Scientist: A phenylalanine on the target's first helix sits among several of the binder's hydrophobic side chains. The target is tubulin-specific chaperone D from the cactus family, possibly just one domain of it, and the binder is a 93-residue minibinder.

The target sequence is: MQSHAAAFCAGVLDSIKVELKGSKDFSKLYSGIAILGFIASISEPVNTEAFAHLLSFLGHRYPKIRKASAEQVYLVLLQNGNLVSEDKMEKALEIISETCWEGGIEEAKQQRLQLYEIAGLDPGPILKSTSTIPSRDGDRKQAVSDENASYAALVESTGF

The starting design is: RKPRRRFFRRLFRRYAGADFGEDFAEPAAELADNPGFEKFFKKTFPLIFRIFRRIISRFAAKNNGPVSPDDYAEFFSFFIGLLSAIFRRFFRV

In silico complex, binder last:
Amino acid sequence: MQSHAAAFCAGVLDSIKVELKGSKDFSKLYSGIAILGFIASISEPVNTEAFAHLLSFLGHRYPKIRKASAEQVYLVLLQNGNLVSEDKMEKALEIISETCWEGGIEEAKQQRLQLYEIAGLDPGPILKSTSTIPSRDGDRKQAVSDENASYAALVESTGF
Amino acid sequence: RKPRRRFFRRLFRRYAGADFGEDFAEPAAELADNPGFEKFFKKTFPLIFRIFRRIISRFAAKNNGPVSPDDYAEFFSFFIGLLSAIFRRFFRV
């Protein structure tokens, strides 16, 4: 009974990691970020791992995805007080709310590193497992597909 | 309202089967007043259902056989709960 729920949540997390790796599809990315936020908000063995993966999107190549992740991190911190120690919670909320996540990616990555440190999490394994295709395409002017742009506009209209 | 509820009920029947279509009736009603979310839902539901099928397949492999109807129903209830939770988190309700 409880083991089926744990097995389900672990399976969801494993599948999301596979589905989102290297994805350029905004519908998958937004959906996966919301799913990670949900799992991170519950007190099960997988919530810390889900939170660590959610944090990784704070340095994502797409600014809209960084913003979406930040909104979910903020909600998770309010809903689950056990992910960050009580004495560090105010600093964590300050970082997430005051950083311009749609701004420069290097600043976003620096602030993400601080959040990993505050949460007591090692970013190395997570960032290695979630890395995207080599950044050569990221160094070029990358065209966001029309479908992704339309989906991002939809998400903005719903307040996500 | 009635056409949008039928649309989502038909969508669930197509992907999940008739026996579980009624479990989504309340979330479908929540979508009735937001036509913009039809496009979002069409993109999100296939992803979550694909995840559910992958979980079922791995559970069947671990148990050396097909998933019992009772176990399938339990995993399906978790799938419906997840879908409802994601919908509410996305809609902030």

How do they fit together?

Colleague: Every structure and binding outcome here is computed, and none is measured. The binder uses mainly its third and fourth helices. That phenylalanine is the target's F8, part of a greasy surface with V12, A34, I35 and F38. The target's H4 lies at one end of the site, and its Y151 and F160 lie toward the other.

Scientist: Take D71Y. The binder's D71, on helix 4, rests against the target's H4 and hydrogen-bonds to it. What does tyrosine do there?

Colleague: The design is predicted to bind far worse than the start, and it has no reliable docked position, so I can't describe new contacts. A small carboxylate is a natural partner for histidine, and a bulky ring probably cannot make the same bond in that space. The starting design remains the current lead.

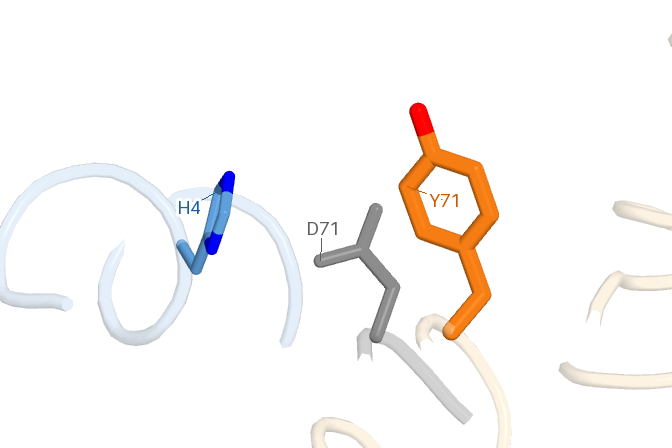
D71Y is shown beside the target's H4, with the old side chain in gray, the new one in orange and target residues in blue. Each close-up shows one of several predicted models, with close polar atoms joined by dashes; some don't hold up in repeat predictions, and the text doesn't count them.

Scientist: What about I86V? The binder's I86, also on helix 4, touches the target's A34 and I35.

Colleague: Predicted affinity is higher, and this becomes the current lead. V86 keeps the contact with I35, while the binder's F90 picks up the target's Y151. Valine has isoleucine's branched, greasy character with one carbon fewer, which may let the helix settle more comfortably against a close-fitting surface.

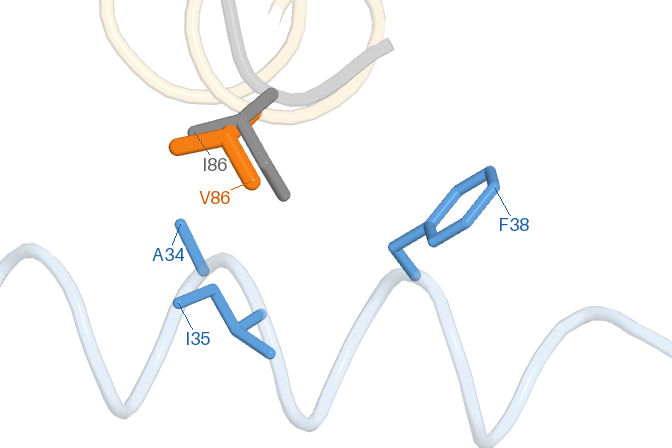
I86V is shown with the target's A34, I35 and F38.

Scientist: On helix 3, the binder's F59 leans on the target's H4. How does F59K fare?

Colleague: It is a poorer predicted binder than the current lead. K59 finds no lasting partner on the target, and the binder's F90 loses Y151. A flat ring can lie against histidine in a way that a flexible, charged chain probably cannot. The swap is dropped.

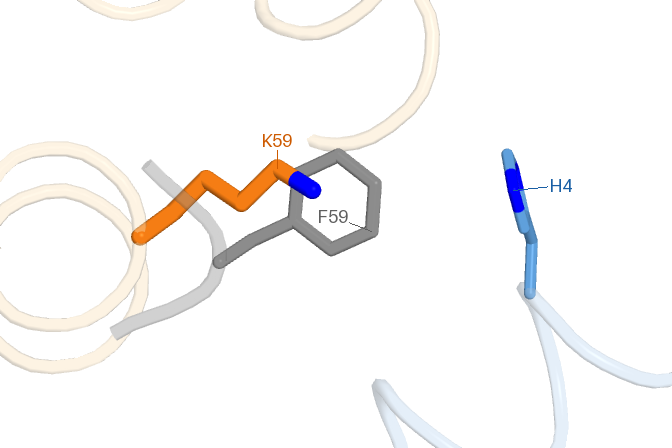
F59K is shown next to the target's H4.

Scientist: Then R89V. On helix 4, the binder's R89 touches the target's G37 and F38 and hydrogen-bonds to S41, Q72 and Q79.

Colleague: That design is predicted to bind better, so the current lead is now I86V/R89V. V89 sits against the target's A34 and F160. The binder's F90 gains contact with S31 and a backbone hydrogen bond to T158, and its R92 reaches G159. Some contacts fade too: the binder's T44 with S31, I51 with I16, and F90 with V155.

Scientist: Why would it pay to give up hydrogen bonds?

Colleague: Exposed polar groups can bond to water anyway, and fixing a long arginine in place costs flexibility. A compact hydrophobic side chain may gain more by covering A34 and F160, though the nearby rearrangement could contribute as well.

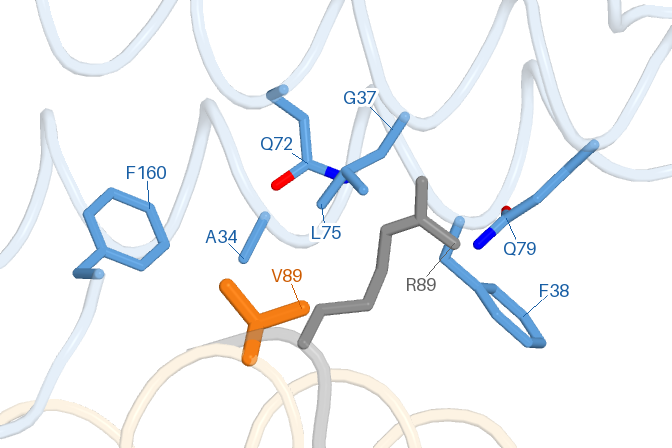
R89V is shown with the target's A34, G37, F38, Q72, L75, Q79 and F160.

Scientist: The binder ends in a loop, where V93 has no persistent contact with the target. What happens with V93N?

Colleague: Predicted affinity is lower, so valine stays. N93 doesn't engage the target either, but the binder's F90 loses its backbone bond to T158, and R92 loses both its contact with G159 and a hydrogen bond to that residue's backbone. The effect looks indirect, perhaps through the shape of the binder's tail.

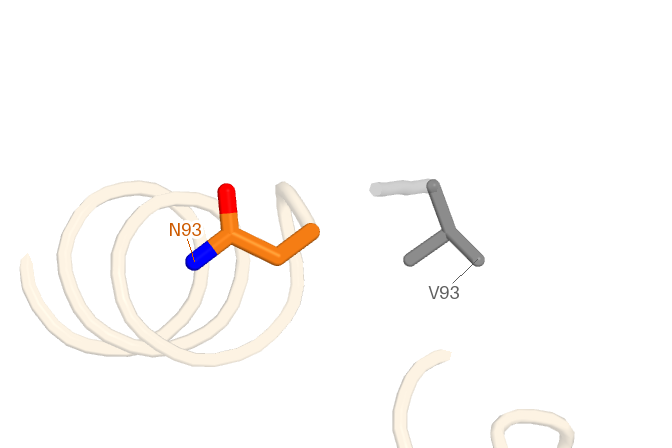
V93N is shown with the old binder overlaid on the new pose, and no target residue is near enough to be drawn.

Scientist: The binder's F75, on helix 4, touches both H4 and F8 on the target. What about F75V?

Colleague: It is a much poorer predicted binder, with no dependable placement on the target, and is set aside. Valine is hydrophobic, but it probably lacks the reach and broad face needed to span those two rings.

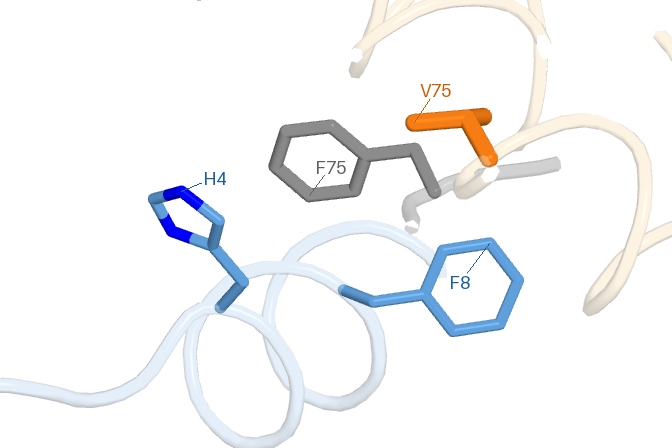
F75V is shown with the target's H4 and F8, the variant overlaid on the earlier design's pose.

Scientist: In the current lead, the binder's V86 lies against the target's A34 and I35. How does V86Y compare?

Colleague: Predicted affinity is far lower, and the binding arrangement becomes uncertain. Valine outperforms isoleucine here and tyrosine falls well short of valine, which suggests a tight space suited to a small hydrophobic group. V86 stays.

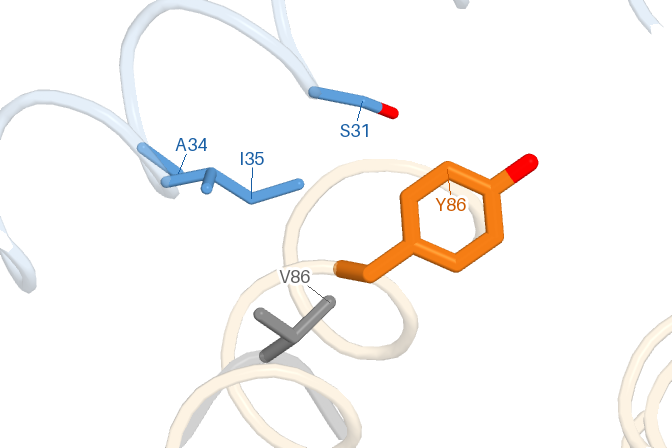
V86Y is shown with the target's S31, A34 and I35.

Scientist: And F79Y? The binder's F79, on helix 4, contacts the target's F8.

Colleague: The design is predicted to bind much worse, without a trustworthy docked structure, so F79 is kept. Tyrosine adds only a hydroxyl. That group may be crowded or buried without a partner, either at the interface or within the binder, but the contacts can't tell us which.

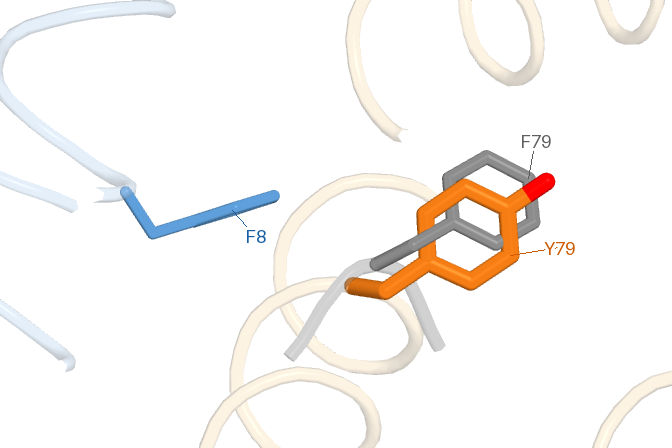
F79Y is shown beside the target's F8.

Scientist: Return to the binder's F59, against the target's H4. What does F59L give?

Colleague: A far poorer predicted binder than the current lead, and one with no well-defined position on the target. Neither leucine nor lysine replaces phenylalanine, so the aromatic ring seems to matter beyond being greasy. The contacts don't explain why the drop is larger with leucine, and the two swaps are made in different leads. F59 stays.

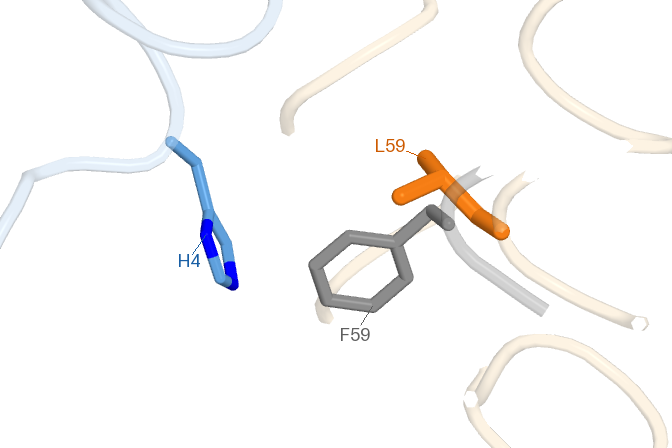
F59L is shown with the target's H4, the variant superposed on the earlier design's pose.

Scientist: What about F75H, where the binder's phenylalanine spans the target's H4 and F8?

Colleague: Predicted affinity is much lower, and no convincing complex emerges. Histidine offers a ring, but a smaller and more polar one. Together with valine, it suggests that this position needs both size and a nonpolar face. The current lead is unchanged.

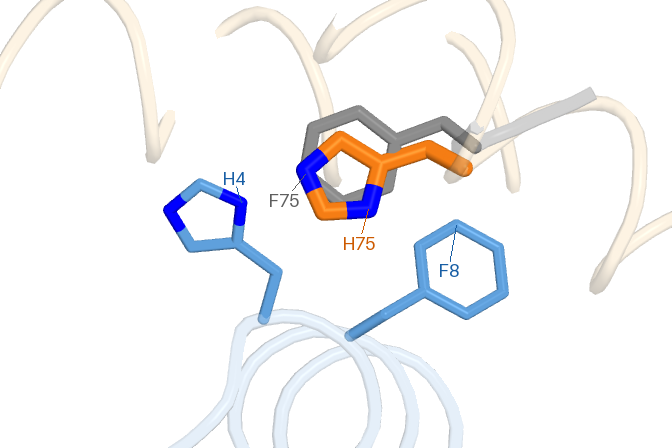
F75H is shown with the target's H4 and F8.

Scientist: Consider F90L, near the end of helix 4. The binder's F90 touches the target's Y30, S31, Y151 and F160, and its backbone hydrogen-bonds to T158.

Colleague: This is a better predicted binder, making I86V/R89V/F90L the current lead. L90 nestles against the target's Y30 and A34, and the binder's I48 gains contact with I35. Leucine may fit this corner more easily and let the neighboring helix sit closer. The phenylalanine's wider reach is evidently no guarantee of a better fit.

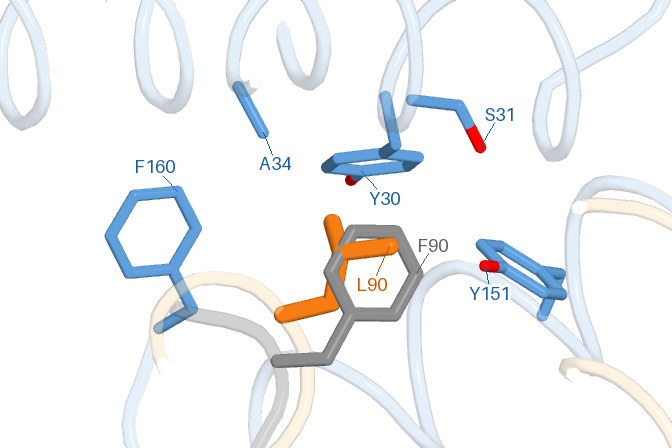
F90L is shown with the target's Y30, S31, A34, Y151 and F160.

Scientist: The binder's E74, on helix 4, touches the target's H4 and hydrogen-bonds to it. How does E74N do?

Colleague: Predicted affinity is about the same, and the current lead keeps E74. N74 still touches H4 but without the hydrogen bond, and the binder's D71 no longer presses against that histidine. The bond and charge at position 74 seem to add little, perhaps because they are exposed to water.

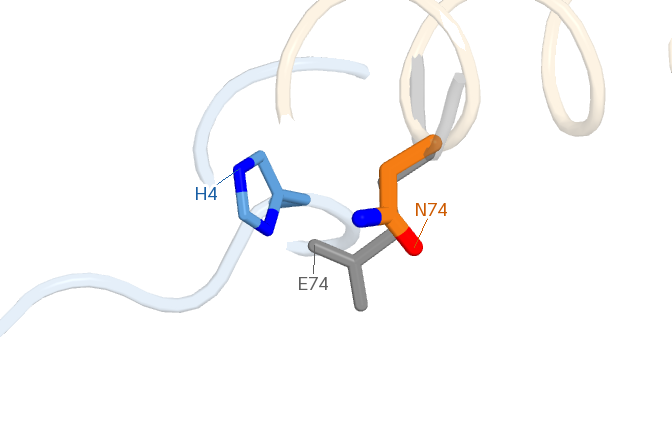
E74N is shown beside the target's H4.

Scientist: And F75R, at the binder position that touches the target's H4 and F8?

Colleague: It is predicted to bind far worse, and its placement is too uncertain to read contacts from. Arginine has length and a flat tip, but it brings a charge next to the greasy F8. All three replacements point to a need for a large, nonpolar ring, so F75 remains.

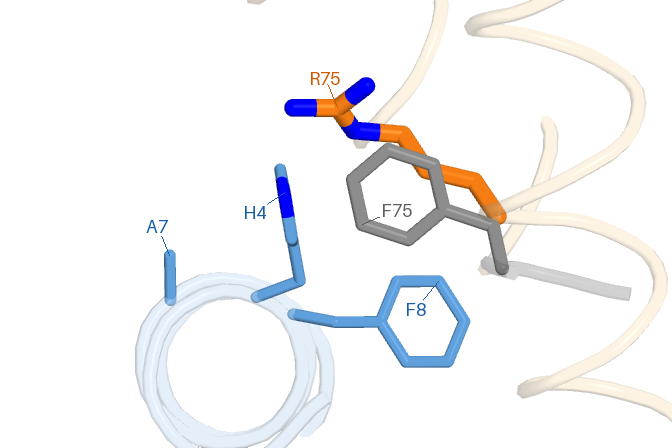
F75R is shown with the target's H4, A7 and F8.

Scientist: On helix 3, the binder's L47 rests against the target's I16 and E19. What does L47I do?

Colleague: That design is a poorer predicted binder and isn't carried forward. I47 touches the target's K28 instead, the binder shifts its position, and its R54 loses the salt bridge to E19. Isoleucine is the same size as leucine but branches closer to the backbone, so shape is the likely difference.

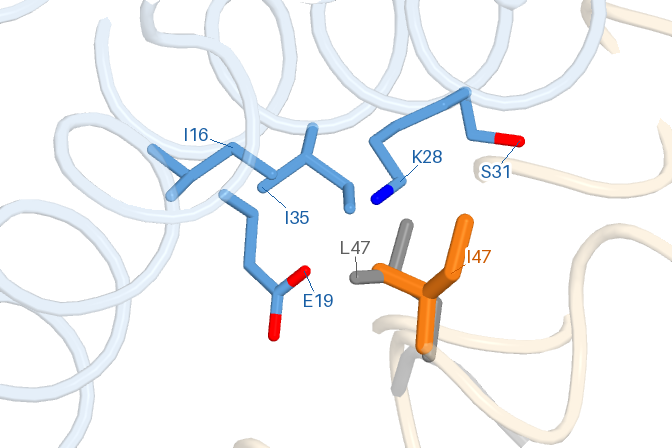
L47I is shown with the target's I16, E19, K28, S31 and I35.

Scientist: What about L47K, replacing that same leucine beside the target's I16 and E19?

Colleague: Predicted affinity is far lower, with no credible docking arrangement. Lysine could in principle pair with E19, but it would put a charge beside I16 and near the target's positive K28. Taken with isoleucine, this suggests the site wants both leucine's shape and its hydrophobicity. L47 stays.

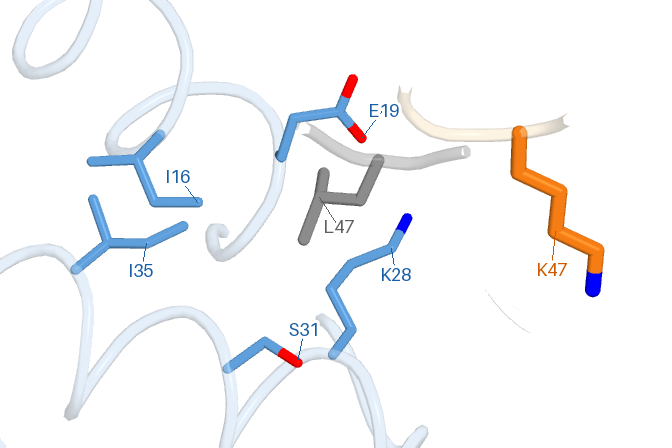
L47K is shown with the target's I16, E19, K28, S31 and I35, the variant overlaid on the earlier design's pose.

Scientist: Which design is best overall?

Colleague: It is I86V/R89V/F90L, which is predicted to bind far better than the start and has a confidently modelled interface.

Its sequence is: RKPRRRFFRRLFRRYAGADFGEDFAEPAAELADNPGFEKFFKKTFPLIFRIFRRIISRFAAKNNGPVSPDDYAEFFSFFIGLLSAVFRVLFRV

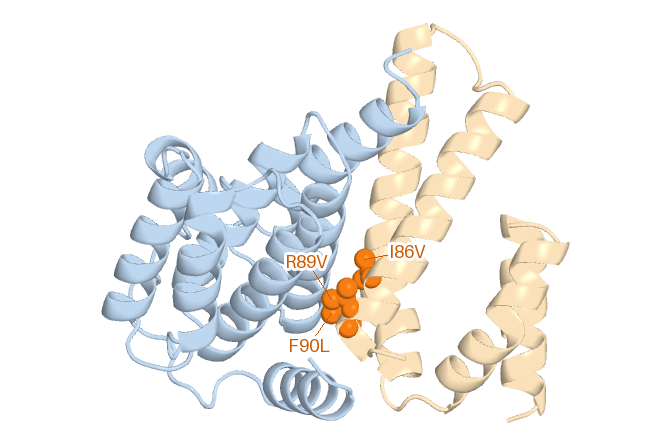
The whole final complex is shown with the target in pale blue, the binder in pale orange and the side chains that differ from the start as orange spheres.

Scientist: So what does this target want from a binder?

Colleague: Around the target's H4 and F8, the predictions favor phenylalanines at binder positions 59, 75 and 79, with aspartate at 71 bonding to H4. Position 74 tolerates asparagine. Along the target's Y30, A34, I35 and F160, they favor modest aliphatic side chains: valine at 86 and 89 and leucine at 90. They also favor leucine at 47, against I16, and valine over asparagine at 93.

Other modelled contacts go untested by swaps. The binder's I51, I55, F78 and L82 cover the surface around the target's F8 and V12, and its F91 meets Y151, L154 and T158. Its R50 and R54 form salt bridges with E19, and R58 forms one with D14.

The predictions argue against tyrosine at 71, 79 or 86, against charged side chains at 47, 59 or 75, and against smaller substitutes for the rings at 59 and 75. Even a conservative swap, such as isoleucine at 47, can lower predicted affinity.